The surface this nanobody covers is a run of helices on a HEAT repeat domain-containing protein from Paenibacillaceae. It is largely nonpolar, with polar and charged side chains set among the hydrophobic ones.

Target sequence: MSDLKPVNAQIMKLGSPDAGEAMGALQILKNQGEQVIPALLEQLNSADDSIRTMIVVVLGEMGHKAAGSAEQVAALLLENNEQLRMASALTLTRMGMESISSLQKLLHADNRKACFWAAWAMSFLDPGQVDDSAIECLRQHREQPDSPIEAFAAEEALAKVLARKIQS

Starting nanobody: QVQLVESGGGLVQAGGTLKLSCAASGSISFFNVMAWYRQAPGKQRELVASITSIGRTAYADSVKGRFTISKDNAENTLYLRMNSLKPEDTAVYYCKAENTWFKGGAAYWGQGTQVTVSS

Computed backbone of the complex, before any changes:
């Protein structure tokens, strides 16, 4: 007989193979708001990657209210899981301007995928902060993408960054 | 179970405008890709427009410049705004959503909404 806290039980349902259950858990956690963020972040450190990816999606649904989590979410760009990277980059854009300092740290990371997704996210938040080395990350992923989504994201980010440089 | 419910179809004169909605049973952040398809009588279902989780849109050539796909995460709804409608746009329009956050993700379909454009 499980005697888990209600919040923990909802977080574990994010990984349910039943899509209706996982979607329902996402909606419940989103509606509970900022008070569940500490529990989400605790599970982000210990849960498996599918649950961690969905936790990141929940944080993105909270937007600016979850902006205090930006450093922990940005660290996930360094991990070897492309869905987790993409969800993390998107969530950082939804957290808003408070993500900028965390993203700046990754624009020069040795990890080329982390650099790429950080530059992509920065292109939405403040394209003027994407320097020449980060532009090279974007170009490399446009030229040799691992997926059609990467190619598309690279072109979109480059367009934003280069347009800003022309206007400045 | 995932449910997608389309609405906003109907009868409209050529040149008119319609806005289709697709309401999801939960948060649409669950889906990486959402799309509108259509199927005219006697024809195969075809992609009309798509939008990804990162905001990329794509359109069939036949609707570019006339149709706009968008979504509203707060309302858990996908939209298709259709301007300058033509008789050849007459079809049942279907909402499709895909979850690829998990390996082996699946596609989900709505029931469809009829759009009829009179000449």
């Amino acid at each position: 007989m499980s005697d888990l806290k209600p919040v923990n039980a909802q977080i574990m349902k994010l990984g349910s193979p039943d899509a209706g259950e996982a979607m329902g858990a996402l909606q419940i956690l989103k509606n509970q708001g900022e008070q569940v963020i500490p529990a989400l972040l605790e599970q982000l450190n210990s849960a498996d990657d599918s649950i961690r990816t969905m936790i990141v999606v929940v944080l993105g649904e909270m937007g600016h209210k979850a902006a205090g989590s930006a450093e922990q979410v940005a660290a996930l760009l360094l991990e070897n899981n492309e869905q987790l990277r993409m969800a993390s980059a998107l969530t950082l854009t939804r957290m808003g301007m408070e993500s900028i300092s965390s993203l700046q740290k990754l624009l020069h990371a040795d990890n080329r995928k982390a650099c790429f997704w950080a530059a992509w996210a920065m292109s939405f938040l403040d394209p003027g902060q994407v320097d020449d080395s980060a532009i090279e990350c974007l170009r490399q992923h446009r030229e040799q993408p691992d997926s059609p989504i990467e190619a598309f994201a690279a072109e979109e980010a480059l367009a934003k960054v280069l347009a800003r440089k022309i206007q400045s | 179970q995932v449910q997608l419910v389309e609405s906003g179809g109907g009868l409209v004169q050529a040149g008119g405008t319609l806005k289709l909605s697709c309401a999801a049973s939960g948060s649409i952040s669950f889906f990486n890709v959402m799309a509108w398809y259509r199927q005219a009588p006697g024809k195969q279902r075809e992609l009309v427009a798509s939008i990804t989780s990162i905001g990329r849109t794509a359109y069939a050539d036949s609707v570019k410049g006339r149709f706009t796909i968008s979504k509203d995460n707060a309302e858990n709804t996908l939209y298709l705004r259709m301007n300058s409608l033509k008789p050849e746009d007459t079809a049942v329009y279907y909402c499709k959503a895909e979850n690829t956050w998990f390996k082996g993700g699946a596609a989900y379909w709505g029931q469809g909404t009829q759009v009829t454009v009179s000449s």

Residues are numbered sequentially along each chain, not by an antibody scheme. All structures and outcomes described here are computed, and none comes from an experiment.

At the start, the binder's CDR1 lies over target Ala19, Met23 and Glu61. CDR3 meets the target helix that carries Ser50, Thr53, Met54 and Val57, while CDR2 reaches target Trp120, Ile149 and Phe152.

Step 1 makes the mutations S53R in CDR2 and T100G in CDR3. Binder Ser53 only grazes target Leu90, and binder Thr100 only grazes target Gln83. The variant ranks lower than the starting design and has no reliable pose. Such faint contacts explain little, though arginine may be too bulky here or glycine may loosen the loop.

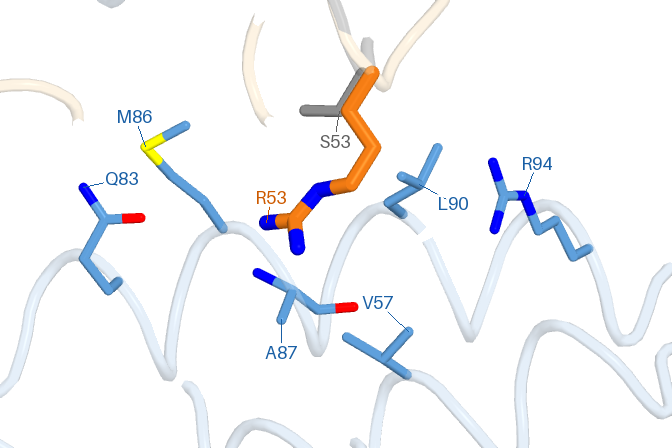
S53R laid onto the earlier pose near target Met86, Leu90 and Arg94, with the old side chain gray, the new one orange and target residues blue. Only one of the repeated predictions is pictured each time, with dashes for its possible hydrogen bonds; the text follows the consensus of the predictions, so the two can differ.

Step 2 pairs N32F in CDR1 with T100P. Binder Asn32 hydrogen-bonds to target Gln83, the residue that binder Thr100 brushes. Computed binding goes down, and the nanobody cannot be placed with confidence. Phenylalanine cannot make the side-chain hydrogen bond and proline restricts the backbone, so either could be responsible.

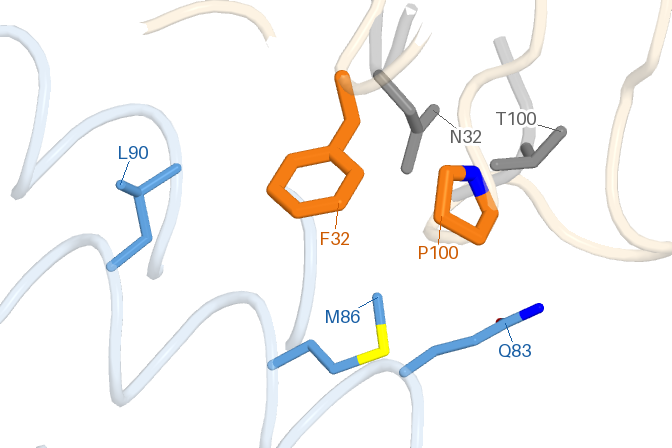
N32F and T100P with target Gln83, Met86 and Leu90.

Step 3 combines F30V and S53L. Binder Phe30, in CDR1, nestles against target Ala19, Ala22, Met23 and Met54, while binder Ser53 sits at the edge of target Leu90. The pair ranks worse, with an uncertain pose. Valine is probably too short to fill the ring's space, although the leucine may also contribute.

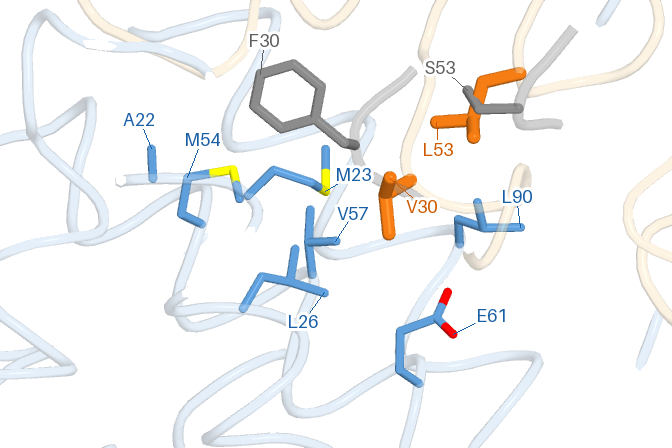
F30V and S53L with target Ala22, Met23, Met54 and Leu90.

Step 4 tests F31Y alone, at a CDR1 ring that rests on target Met23. This design ranks lower and yields no dependable pose. The only addition is a hydroxyl, which suggests that the site lacks either room or a partner for a polar tip.

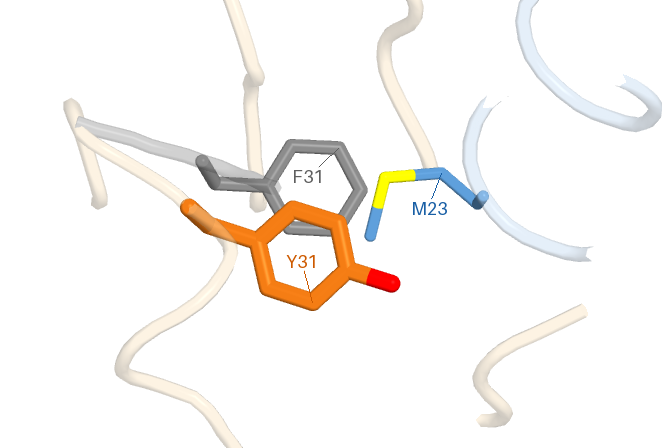
F31Y beside target Met23.

Step 5 introduces W101K in CDR3, where the tryptophan covers target Thr53, Met54, Val57 and Ala87. Computed binding drops, and no clear binding mode emerges. A flexible, charged lysine is likely a poor substitute for a broad ring on this mostly nonpolar patch.

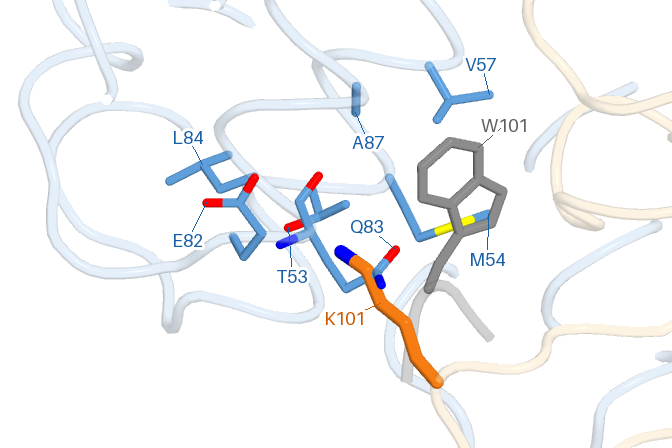
W101K laid onto the earlier pose near target Thr53, Met54, Val57 and Ala87.

Step 6 makes T100S and W101V, changing the binder's light touch on target Gln83 and its ring over target Met54 and Val57. The result ranks worse, and its placement is unresolved. Valine is hydrophobic but may cover too little of the patch, though its effect cannot be separated from the serine's.

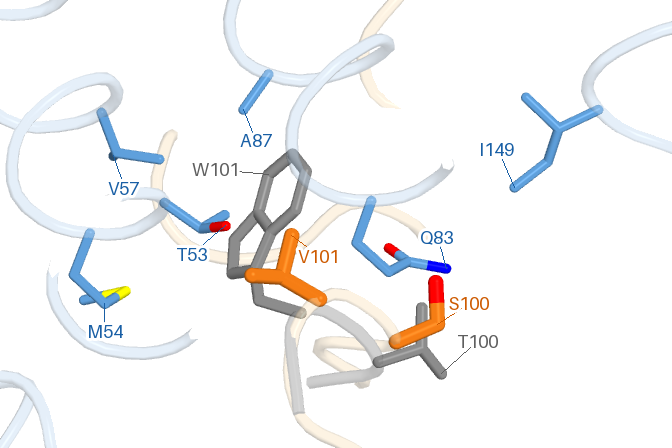
W101V and T100S with target Thr53, Met54, Val57 and Gln83.

Step 7 is S27N, at a CDR1 serine that hydrogen-bonds to target Glu61. It ranks lower, without a trustworthy pose. Asparagine can also donate a hydrogen bond, so the likely problem is geometry: the longer amide may not fit where the short hydroxyl does.

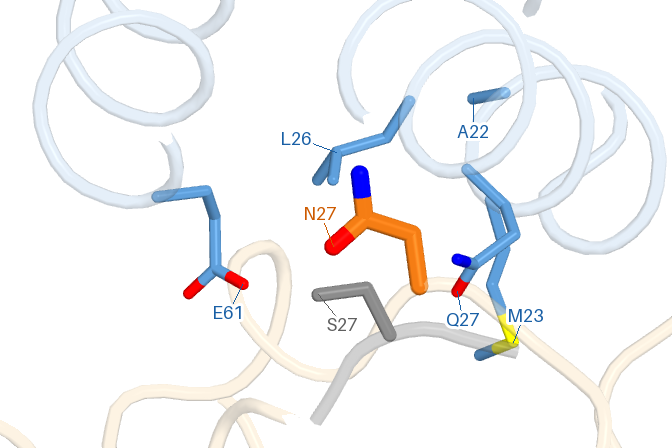
S27N laid onto the earlier pose near target Met23, Gln27 and Glu61.

Step 8 joins I54V in CDR2 with W101Y. Binder Ile54 leans on target Trp120 and Ile149, and binder Trp101 still spans target Thr53, Met54, Val57 and Ala87. Computed binding falls, leaving the pose in doubt. Both replacements are smaller and might thin the packing, but the step cannot tell which matters.

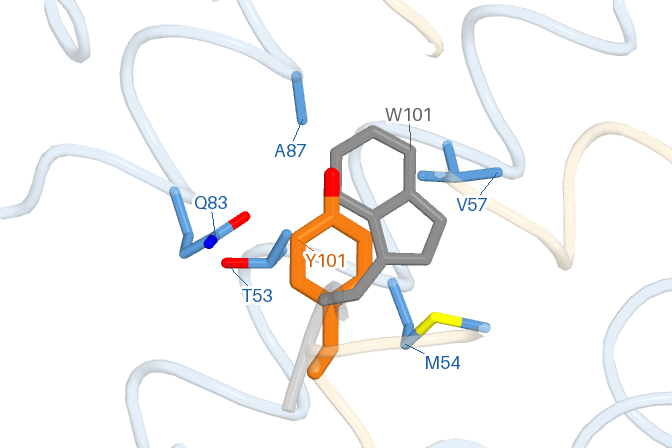
W101Y with target Thr53, Met54, Val57 and Ala87.

Step 9 brings together S29R in CDR1 and T100L. Binder Ser29 lies against target Glu61 and hydrogen-bonds to both it and target Arg94, while binder Thr100 skims target Gln83. The variant ranks worse and is not placed reliably. The new arginine could crowd the site or repel target Arg94, and leucine removes a hydroxyl near the target glutamine.

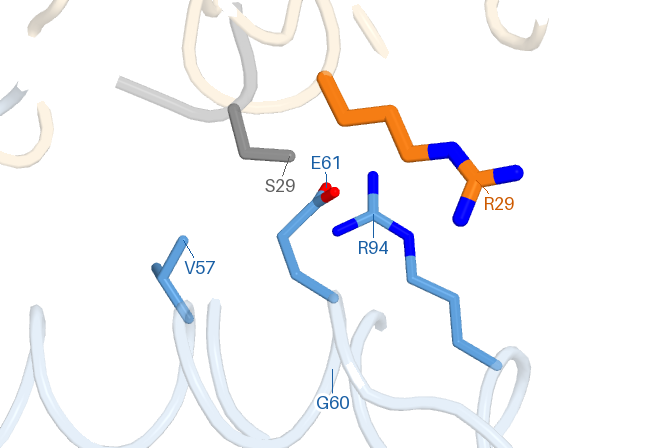
S29R with target Val57, Glu61 and Arg94.

Step 10 makes F31I and R56S. Binder Phe31 contacts target Met23, and binder Arg56, in CDR2, lies along target Phe152. This combination ranks lower, with no settled pose. Each mutation shortens a side chain that packs on the target, so lost surface at either site is a plausible cause.

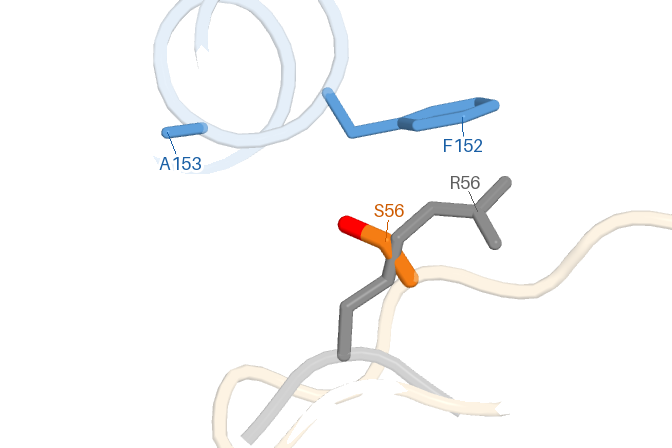
R56S with target Phe152 and Ala153.

Step 11 changes CDR3 with F102R and Y108S. Binder Phe102 sits against target Ser50, and binder Tyr108 against target Ala19. Computed binding goes down, and the arrangement of the complex is uncertain. Trading both rings for polar groups may weaken the packing or alter the loop's shape.

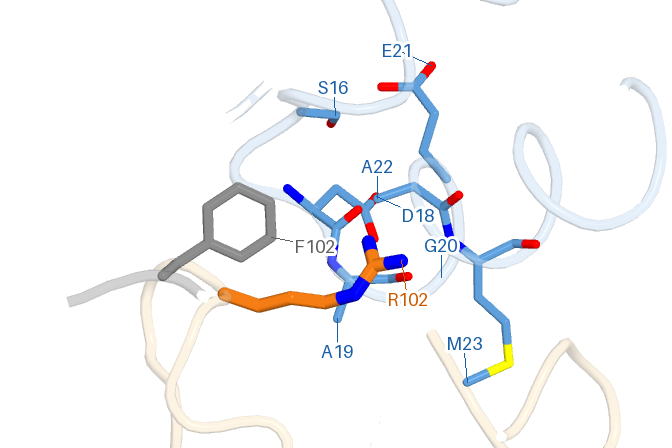
F102R laid onto the earlier pose near target Ser16, Ala19 and Ala22.

Step 12 pairs S29A with R56Y. Binder Ser29 holds its hydrogen bonds to target Glu61 and Arg94, and binder Arg56 rests on target Phe152. The variant ranks far higher than the start, and with both mutations kept it becomes the best design so far.

Binder Ala29 gives up the hydrogen bonds but still packs against target Glu61, so those bonds appear dispensable. Binder Tyr56 keeps target Phe152 and adds Pro148 and Ile149. A flat ring plausibly suits that nonpolar cluster better than a charged chain does, but the gain belongs to the pair.

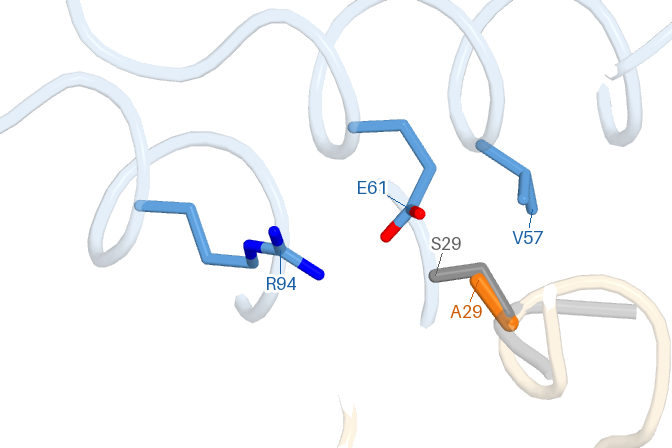
S29A with target Val57, Glu61 and Arg94.

Step 13 tries G26E in CDR1 with Y108T. Binder Gly26 makes only glancing contact with target Met23 and Gln27, and binder Tyr108 packs against target Ala19. The design ranks far lower than the best design so far, and no convincing pose remains. Glutamate may crowd or strain a position suited to glycine, or threonine may leave the target alanine uncovered.

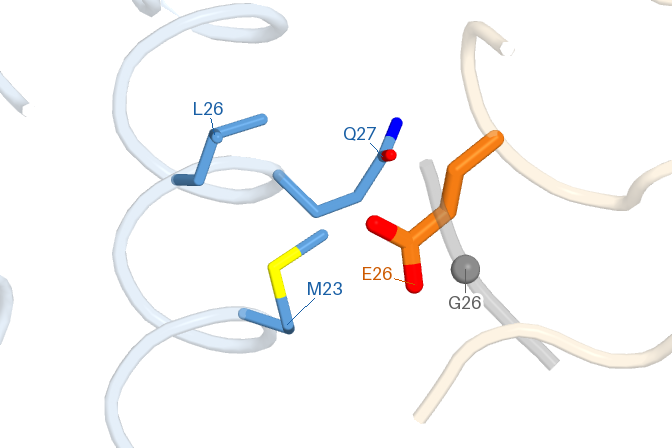
G26E with target Met23, Leu26 and Gln27.

Step 14 is F102L alone. In the best design so far, binder Phe102 touches target Ser50 and Met54. Computed binding goes up, and the mutation is carried forward.

Binder Leu102 retains both contacts and also reaches target Gly15. Next door, binder Trp101 loses target Ala87 but gains a hydrogen bond to target Gln83 and another, through its backbone, to target Ser50. Binder Ile54 picks up target Met86. The smaller nonpolar side chain seems to let CDR3 settle differently, with effects beyond the mutated position.

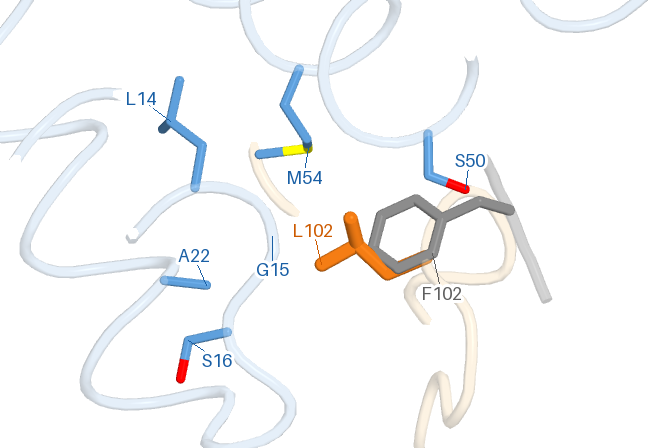
F102L with target Gly15, Ser50 and Met54.

Step 15 combines I28L in CDR1 with W101Y. Binder Ile28 has no lasting contact with the target. Binder Trp101 now packs against target Thr53, Met54, Val57 and Gln83, with hydrogen bonds to Gln83 and Ser50. The pair ranks better, and both mutations enter the best design so far.

Binder Leu28 also makes no steady contact. Binder Tyr101 preserves the packing and the backbone bond to target Ser50 but drops the bond to Gln83, which binder Thr100 now engages through both backbone and side chain. Binder Leu102 leaves target Ser50 and Met54, and binder Ile54 leaves target Met86. The smaller ring may let the threonine approach, or Leu28 may help by shaping CDR1. Since W101Y also appears in the lower-ranked step 8, its value may depend on the mutations around it.

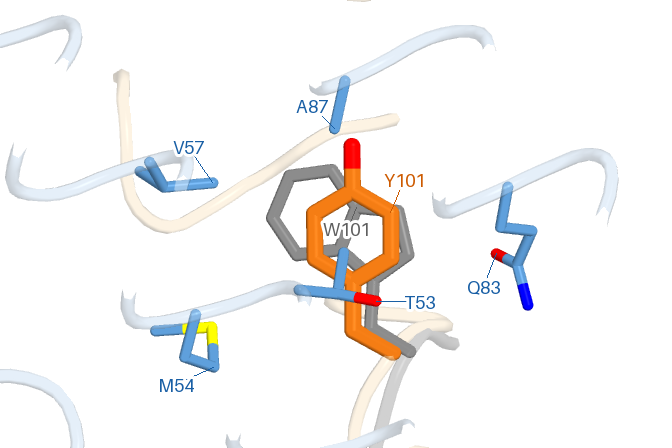
W101Y with target Thr53, Met54, Val57 and Gln83.

Step 16 makes N32D and I54Y. By now binder Asn32 only brushes target Gln83, while binder Ile54 fits against target Trp117, Trp120 and Ile149. Computed binding falls sharply relative to the best design so far. Binder Asp32 remains marginal at target Gln83, and binder Tyr54 lies on target Met86 and Leu90, away from the isoleucine's partners. The ring is probably too large for the original site, although the added negative charge could also carry a cost.

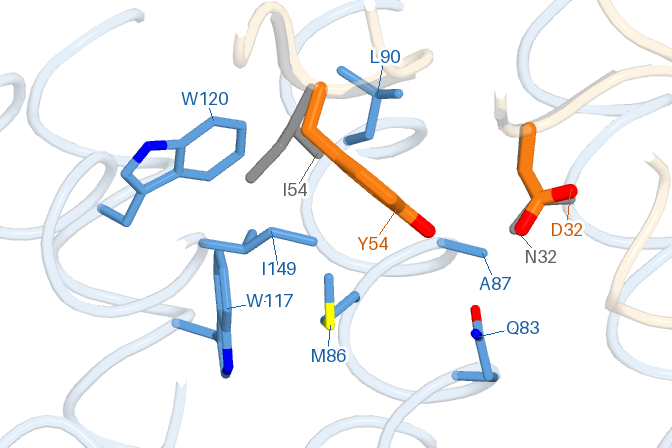
I54Y and N32D with target Gln83, Met86, Leu90, Trp117, Trp120 and Ile149.

Step 17 tests Y56L, where the binder's tyrosine covers target Pro148, Ile149 and Phe152. It ranks lower than the best design so far. Binder Leu56 keeps target Ile149 and Phe152 but no longer reaches Pro148. As this is the only mutation, it suggests that hydrophobicity alone does not match the reach of a flat ring.

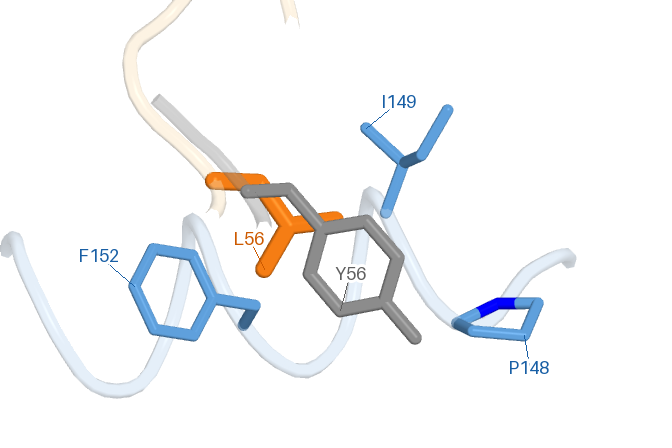
Y56L with target Pro148, Ile149 and Phe152.

The best design overall is the one from step 15, carrying I28L, S29A, R56Y, W101Y and F102L. It ranks far higher than the start, and its interface is predicted with confidence.

Final nanobody: QVQLVESGGGLVQAGGTLKLSCAASGSLAFFNVMAWYRQAPGKQRELVASITSIGYTAYADSVKGRFTISKDNAENTLYLRMNSLKPEDTAVYYCKAENTYLKGGAAYWGQGTQVTVSS

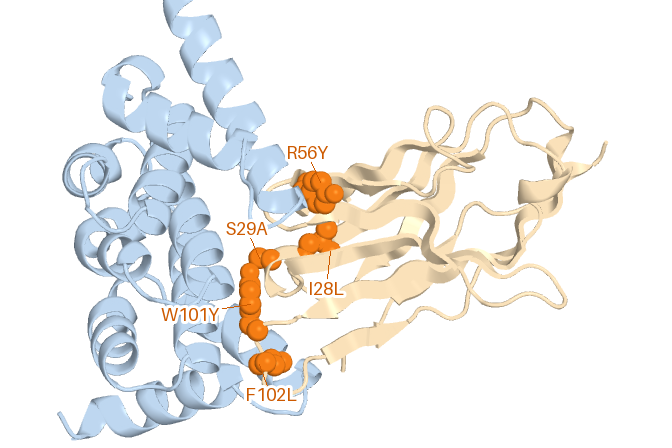
The whole final complex, with the target pale blue, the binder pale orange and the side chains that differ from the start as orange spheres.

The predictions favor a binder that covers this target's nonpolar patches with closely sized side chains. In CDR1, that means Phe30 against target Ala19, Ala22, Met23, Leu26 and Met54, and Phe31 on target Met23. Small residues suit the spot by target Glu61, with binder Ser27 hydrogen-bonding and binder Ala29 packing. In CDR2, the favored pair is Ile54 against target Trp117, Trp120 and Ile149, and Tyr56 across target Pro148, Ile149 and Phe152.

In CDR3, the predictions favor an aromatic ring at position 101 over target Thr53, Met54 and Val57, flanked by Thr100 bonding to target Gln83 and Leu102 against target Gly15. Binder Tyr108 and framework Val2 also cover target Ala19, and binder Lys103 forms a salt bridge with target Asp48, though neither Val2 nor Lys103 is tested by mutation.

The clearest things to avoid, each ranking lower on its own, are asparagine at binder position 27, tyrosine at 31, lysine at 101 and leucine in place of Tyr56. Paired mutations give less certain warnings against shrinking Phe30 or Tyr108, resizing Ile54, replacing Thr100, and adding bulk at binder positions 26, 29 or 53.